Designing a minibinder against a bacterial ADP-ribosyltransferase

A tyrosine on one of the target's helices offers a binder both an aromatic ring to pack against and a backbone to hydrogen-bond with. The target is an NAD(+)-protein-arginine ADP-ribosyltransferase from Gammaproteobacteria, and the binder has 66 residues. Every structure and effect described here is computed, and none is measured.

Target sequence: MESKIITIEIDVKNDMKKSYDYIVEKFEVVTEFNLWKAYSEQLLKGERTPMLDVVDYEKAFYQYWINSGHHIRKQVNDDKALLELLTLFFPKYTEKSIVLYRGENLDAYNDKRIGFCWTPNVDKAKQFMSSNAFGSGGVLLRCKCQPDWILSSLSLDEHSRHLGEDEHIVNPFLLRNIEVLDSIASLE

Starting binder: MIFDPNSPISEEELLDIFFIAFAAGRPIEVPVNRPYRDEDGNLVTLLRVIADPDRGILLLELEVEQ

This is the structural model for those sequences.
């Protein structure tokens, strides 16, 4: 009596096409396994062969960014690399200059580690200042942003308007003349 | 006959393995070593799953008793 070893080959694109309908859920797998740094490197090299057949890969990334972008930034751990990744996926900003606000952690501000997501809504930025006031405290920032300092506006997308978000993604390395409007101390 | 409903590994588990390999940018091998009976009643052992992201494929290595 004898056994035989065989290999079955599955073409993920053609034989498992139902799987691409759930690409946003697969981004959560990337987060769970702490793989955004490696994955971003693959995406920036143009490695998209099994992903080209999903309905809208950029829209899936956009939906994931809205809710989980802080995980991506943390795992990539390189804001220059993150800037390249965001430029790859988001539509170019084509509108006029706009005044934007950000509630930032004071230590991050002093270390010039300012975040990417700004809002024209000063009241929301104040809420974020309070939420980020750990360590040395929080700071409310204002910047009149030139168009070429802004990567994209999520408020101009039809999908983003349904979510009620007025978020703008800026290039934090290009921002100039940032004003500090307010600061608060940490309780501890 | 690509997916055997009697297989010890699900389609969703295969997709997770593939997506991990693709995100990591390198192939991975997952040992399984689980016996089952296929649709024809044959004794089969799924030895391992190999994900090859560069080719966009999964390879299932099986041992079939004759």
């Amino acid at each position: 009596m004898e056994s035989k070893i065989i290999t079955i080959e599955i073409d993920v694109k053609n034989d498992m096409k139902k799987s691409y309908d759930y690409i946003v859920e697969k981004f959560e797998v990337v987060t769970e396994f702490n793989l955004w740094k490696a994955y971003s490197e693959q995406l920036l090299k143009g490695e998209r062969t099994p992903m080209l057949d999903v309905v809208d890969y950029e829209k899936a990334f956009y939906q994931y960014w809205i809710n989980s972008g802080h995980h991506i930034r943390k795992q990539v751990n390189d804001d220059k690399a993150l800037l390249e990744l965001l430029t790859l996926f988001f539509p170019k900003y084509t509108e006029k200059s706009i005044v934007l606000y950000r509630g930032e952690n004071l230590d991050a501000y002093n270390d010039k580690r300012i975040g990417f997501c700004w809002t024209p809504n000063v009241d929301k930025a104040k809420q974020f200042m309070s939420s980020n006031a750990f360590g040395s405290g929080g700071v409310l920032l204002r910047c009149k942003c030139q168009p070429d300092w802004i990567l994209s506006s999520l408020s101009l997308d039809e999908h983003s308007r349904h979510l009620g978000e007025d978020e703008h993604i800026v290039n934090p390395f290009l921002l100039r003349n940032i004003e500090v409007l307010d600061s608060i101390a940490s309780l501890e | 006959m690509i997916f055997d409903p009697n297989s010890p590994i699900s389609e969703e588990e295969l997709l997770d393995i593939f997506f991990i390999a693709f995100a990591a940018g390198r192939p991975i091998e997952v040992p399984v070593n689980r016996p089952y009976r296929d649709e024809d009643g044959n004794l089969v052992t799924l030895l391992r799953v190999i994900a090859d992201p560069d080719r966009g494929i999964l390879l299932l290595e099986l041992e079939v008793e004759q």

That tyrosine is target Y39. In the starting design, the binder's first helix lies against it and the surrounding hydrophobic surface, while the binder's fourth strand pairs with the target's N-terminal strand. This design is the first lead, and each variant is made from, and compared with, the current lead.

What does E11D/A23E/L62F do? Prediction: binding is much weaker. The variant has no reliable pose. Binder E11 had touched target M16, A23 had fitted against target L35 and Y39, and L62 against target I6 and I8. Charge or bulk may suit these hydrophobic spots poorly.

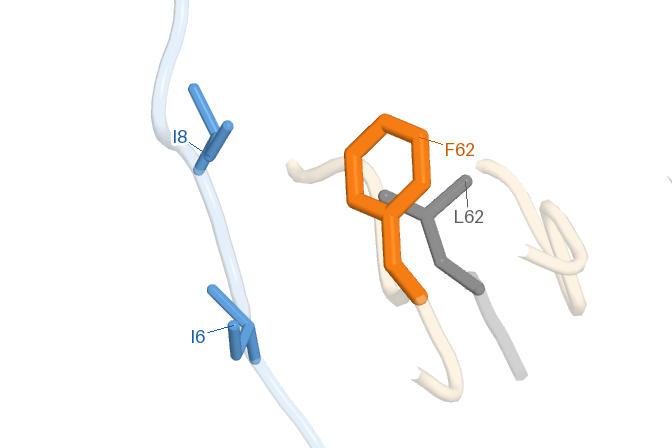
L62F near target I6 and I8, with the old side chain gray, the new one orange and target residues blue. Here and below, any dashes link polar atoms that lie close in one sampled model; the discussion ignores those that don't recur across predictions.

How does F3M/G25S/R55Y fare? Prediction: it comes out far behind, with its placement uncertain. The binder gives up the F3 ring that lay on target I10 and M16, and the R55 charge that paired with target E9. G25 had only grazed target Q42.

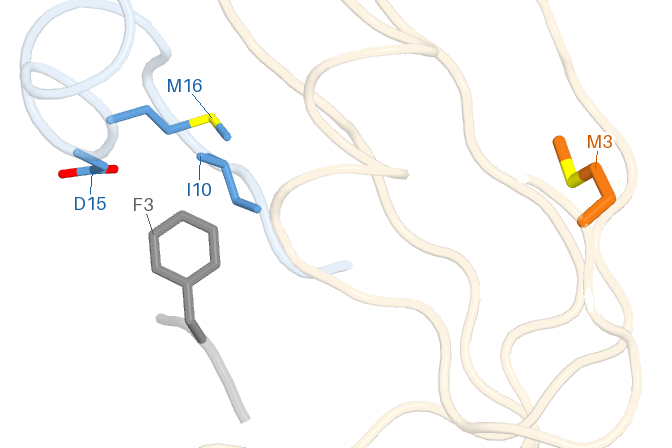
F3M laid onto the earlier pose, near target I10, D15 and M16.

What follows from F19Y/R55E/V64I? Prediction: the set is computed to be strongly unfavorable, and no dependable pose emerges. Glutamate at binder 55 could repel target E9, while tyrosine adds a hydroxyl where F19 met target K26, V30 and M51. V64I enlarges a side chain that touched target I6.

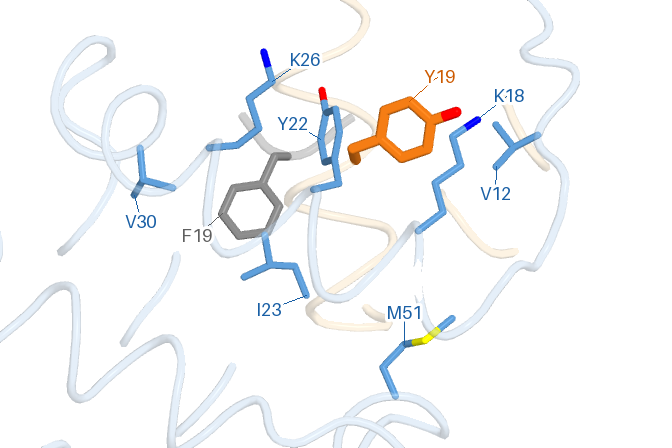
F19Y among target residues including K26, V30 and M51.

What about F22L/L58D/E61D? Prediction: it greatly destabilizes the complex, leaving the pose unresolved. Binder F22 had covered target Y39, P50 and M51, and E61 had touched target I5. Aspartate seems a poor substitute for L58, which rested on the nonpolar side chains of target V12 and M16.

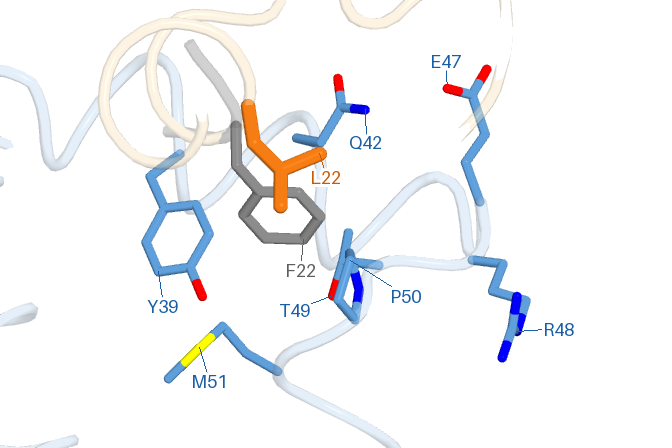
F22L near target Y39, P50 and M51.

How does E11Q/F19I/L62D compare? Prediction: binding is far weaker, with no settled pose. The binder loses a charge beside target M16 and a ring beside target V30. It also places a carboxylate where L62 met target I6 and I8, plausibly at a cost in lost hydration.

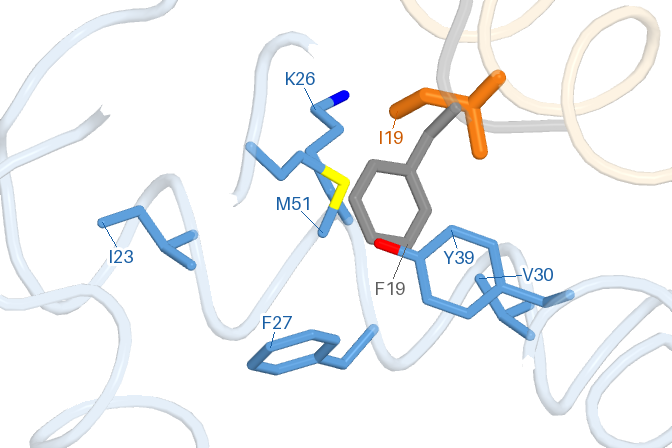
F19I near target K26, V30 and M51.

What happens with D16P/F18L/F19P in the binder's helix? Prediction: the variant falls far behind and cannot be placed reliably. Proline lacks the amide hydrogen that a helix uses, so two may distort it. Also gone are the D16 charge that paired with target K26 and the F18 ring on target V12 and P50.

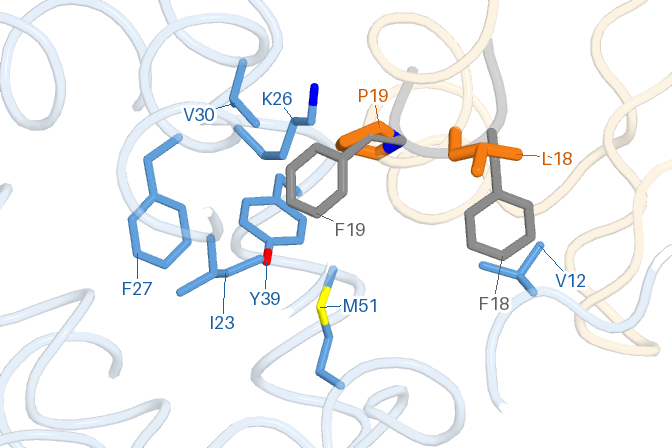
F19P and F18L laid onto the earlier pose, near target V12, K26 and V30.

Where does E11F/A23L/E65Q land? Prediction: it is computed to be highly unfavorable, and its pose is uncertain. Larger hydrophobic groups replace binder E11, beside target M16, and A23, beside target L35 and Y39, and they may not fit. E65 had hardly reached the target.

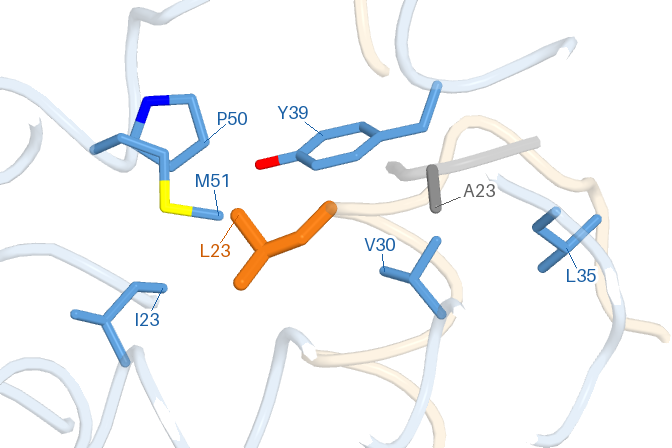
A23L laid onto the earlier pose, near target V30, L35 and Y39.

What is the effect of A23V/L60Y/E63A? Prediction: binding is weaker. Binder V23 keeps target L35 and Y39 and adds V30, but loses the backbone hydrogen bond to Y39, perhaps because its branches hold the helix away. Y60 preserves the strand contacts with target I8 and I10, while A63 drops the hydrogen bond to target S3.

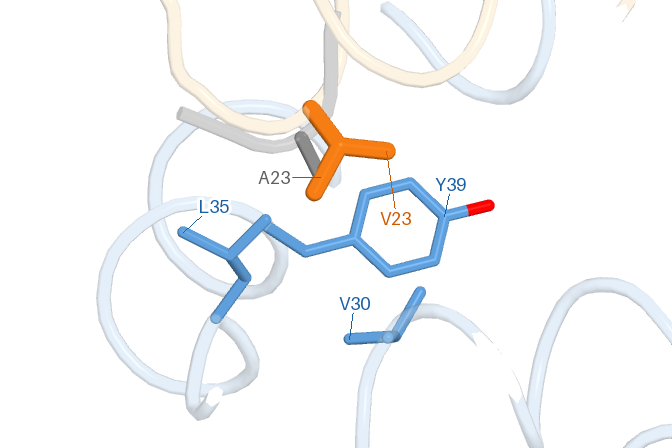
A23V beside target V30, L35 and Y39.

What does F3N/L15F/F22W bring? Prediction: it comes out ahead and becomes the current lead. Binder W22 keeps target Y39 and P50, exchanges M51 for Q42, R48 and T49, and gains a hydrogen bond to Q42 involving the backbone. F15 moves from target M16 to V12 and M51, while N3 makes no lasting contact. The broader rings probably cover more surface, though no substitution is tested alone.

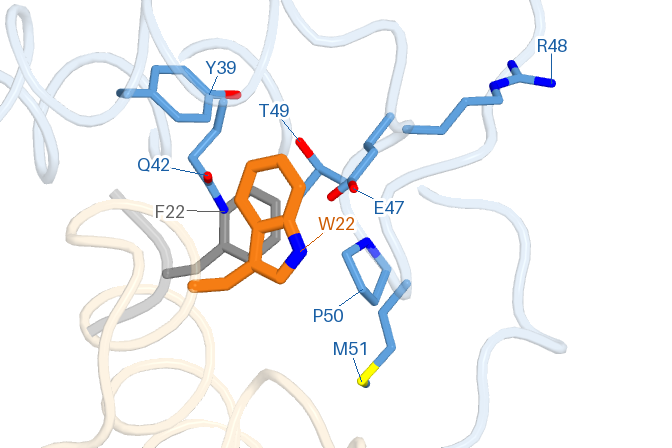
F22W near target Y39, Q42, R48, T49 and P50.

How does the new lead respond to F18W/W22K/L59H? Prediction: the complex is greatly destabilized. The binder shifts, and K22 touches only target V54, abandoning the broad tryptophan patch. W18 keeps target V12 but trades P50 for V54, and H59 retains target T7 and E9. The backbone bond to target Y39 and the salt bridge to E9 both disappear.

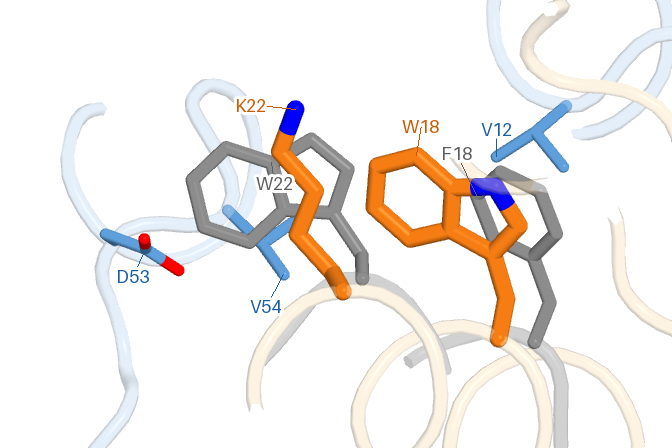
W22K and F18W near target V12, D53 and V54, with the old binder laid onto the new pose.

What comes of P8Y/F18Y/A23K? Prediction: binding is much weaker, and no trustworthy pose is found. Binder P8 had no regular partner, but F18 lay on target V12 and P50, and A23 on target Y39. A hydroxyl and a long charged chain may be hard to accommodate there.

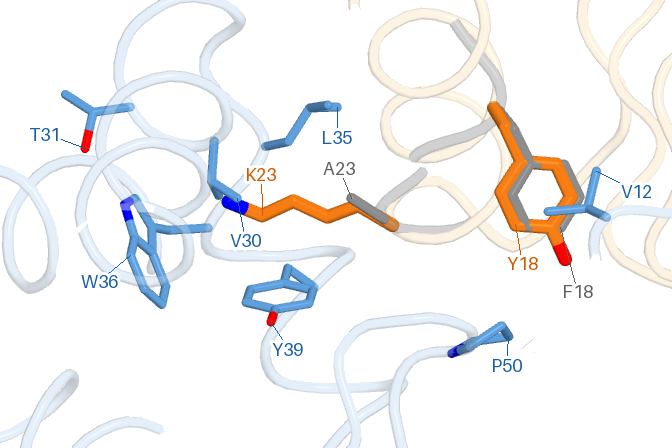
A23K and F18Y laid onto the earlier pose, near target V12, L35, Y39 and P50.

How does I20F/W22K/L58F perform? Prediction: it finishes far behind, without a clear pose. Rings replace binder I20, against target F33, and L58, against target V12. Any extra packing apparently fails to offset crowding or the removal of tryptophan.

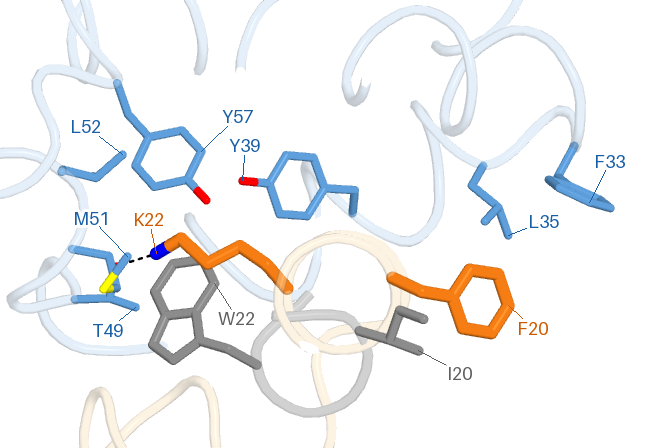
W22K and I20F near target F33, L35, Y39 and T49.

What changes with A23L/L59R/L62M? Prediction: the set is computed to be unfavorable. Binder R59 still lies on target T7 and E9, and M62 on target I6 and I8. L23 touches target Y39 but, like valine, lacks the backbone bond, and W22 loses its bond to target Q42. This again suggests that position 23 has little room.

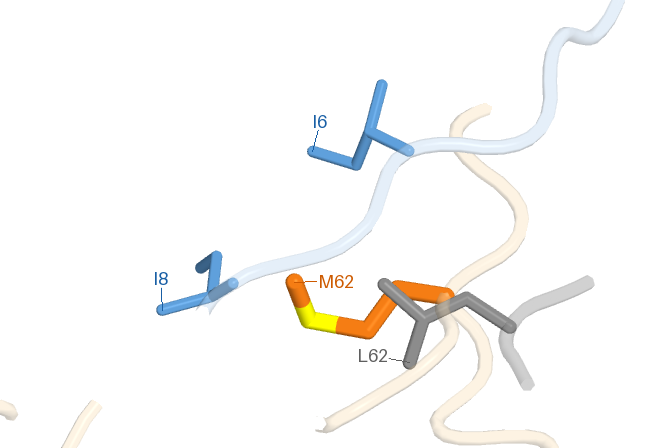
L62M beside target I6 and I8.

What does A23E/G25L/L59E produce? Prediction: it strongly destabilizes the complex. The binder adopts a different pose, with E23 hydrogen-bonded to target Y20 and Y39 and salt-bridged to K26. E59 leaves target T7 and E9 for I5, and L25 only brushes target T49. New polar contacts need not compensate for a lost arrangement.

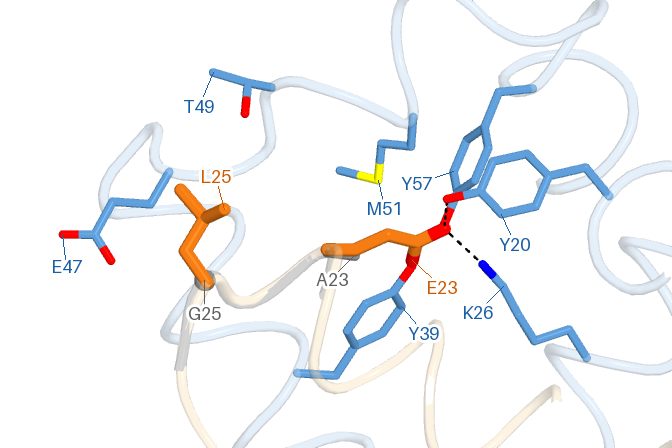
A23E and G25L near target Y20, K26, Y39 and T49, with the old binder laid onto the new pose.

How does F15L/W22K/A24E turn out? Prediction: binding is far weaker. In a shifted pose, binder K22 hydrogen-bonds to the backbone of target P50 but leaves Y39, Q42 and R48. L15 moves from target V12 and M51 to M16, S19 and Y22, and E24 loses alanine's contact with target L35. Removing both rings probably undermines the helix's fit.

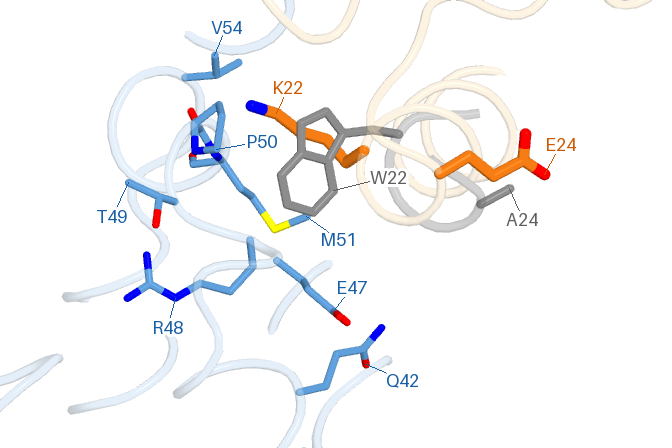
W22K and A24E near target Q42, R48, P50 and V54.

What results from D16E/W22K/R55K? Prediction: the variant trails by a wide margin, with no reliable pose. Binder positions 16 and 55 keep the charges that paired with target K26 and E9, although their reach changes. Suspicion falls on W22K, shared by several poor variants but never tested alone.

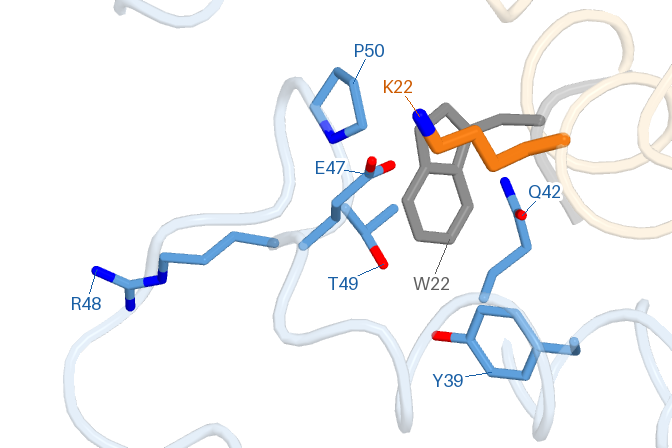
W22K laid onto the earlier pose, near target Y39, Q42, R48 and P50.

What about D16G/F18L/L58M? Prediction: it is computed to be very unfavorable, and the pose is in doubt. Glycine cannot form the salt bridge to target K26 and may loosen the helix. Binder F18 and L58 had both touched target V12, so that packing could suffer too.

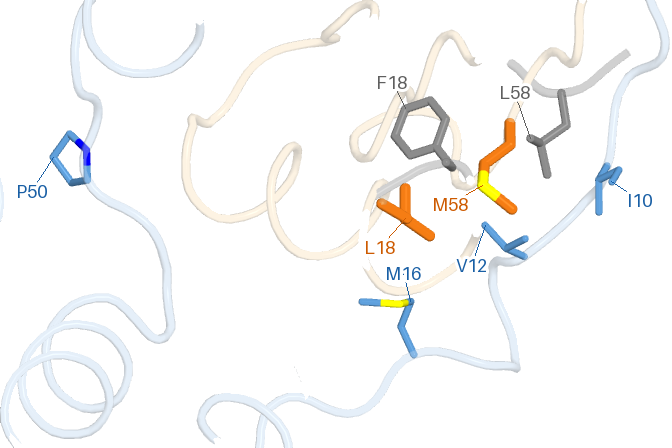
L58M and F18L near target I10, V12, M16 and P50.

How does F19V/G56V/E63D compare? Prediction: binding is much stronger, and this variant becomes the current lead. The binder's strand slides by two residues, so V56 bonds to the backbone of target I10 and packs on its side chain, where glycine had bonded to V12. V19 keeps target K26 and swaps V30, Y39 and T49 for V29. D63 scarcely contacts the target, losing the bond to S3.

Binder E12 gains a salt bridge to target K26, and F15 gains target I10 and K26, although W22 leaves target Y39, Q42 and T49. Valine's preference for strands may support the new pairing, but the three substitutions share the credit.

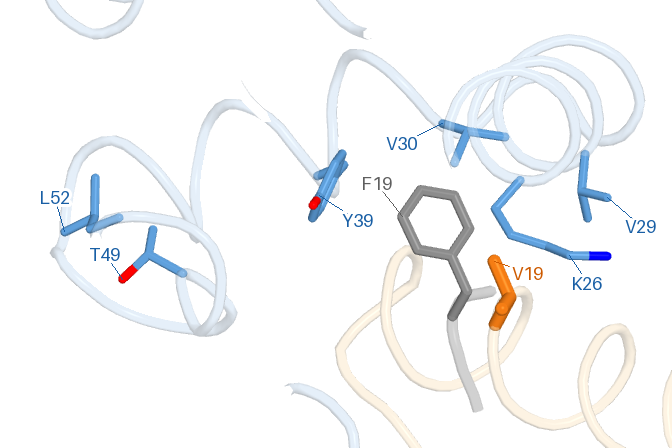
F19V near target K26, V29, V30 and Y39.

This variant is the best overall, far ahead of the start in the prediction and with a confidently modelled interface. It carries F3N/L15F/F19V/F22W/G56V/E63D.

Final binder: MINDPNSPISEEELFDIFVIAWAAGRPIEVPVNRPYRDEDGNLVTLLRVIADPDRVILLLELDVEQ

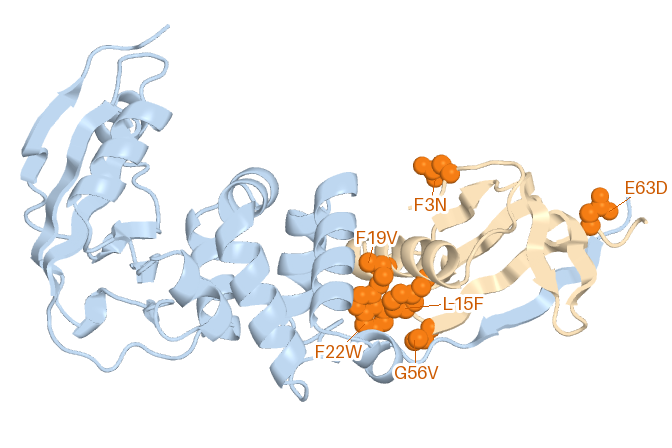
The final complex, with the target pale blue, the binder pale orange and side chains that differ from the start as orange spheres.

The predictions favor a binder that pairs with the target's edge strand while laying a helix across the neighboring hydrophobic surface. Binder V56, L58, L60, L62 and V64 form backbone bonds with target I10, I8, I6, K4 and E2, respectively, and their nonpolar side chains pack along that strand.

On the binder's helix, the favored pattern is aromatic at 15, 18 and 22, covering target I10, V12, M16, Y22, R48 and P50. Aliphatic V19 and I20 meet target V29, with I20 also reaching F33 and L35, and a small alanine at 23 allows the backbone bond to target Y39. Acidic binder residues at 12 and 16 pair with target K26, and D54 pairs with target R48.

The predictions argue against lysine at binder 22, larger residues at 23, prolines within the helix and aspartate at 58 or 62. Because substitutions always come in groups, these preferences are inferences, firmest where the same pattern recurs.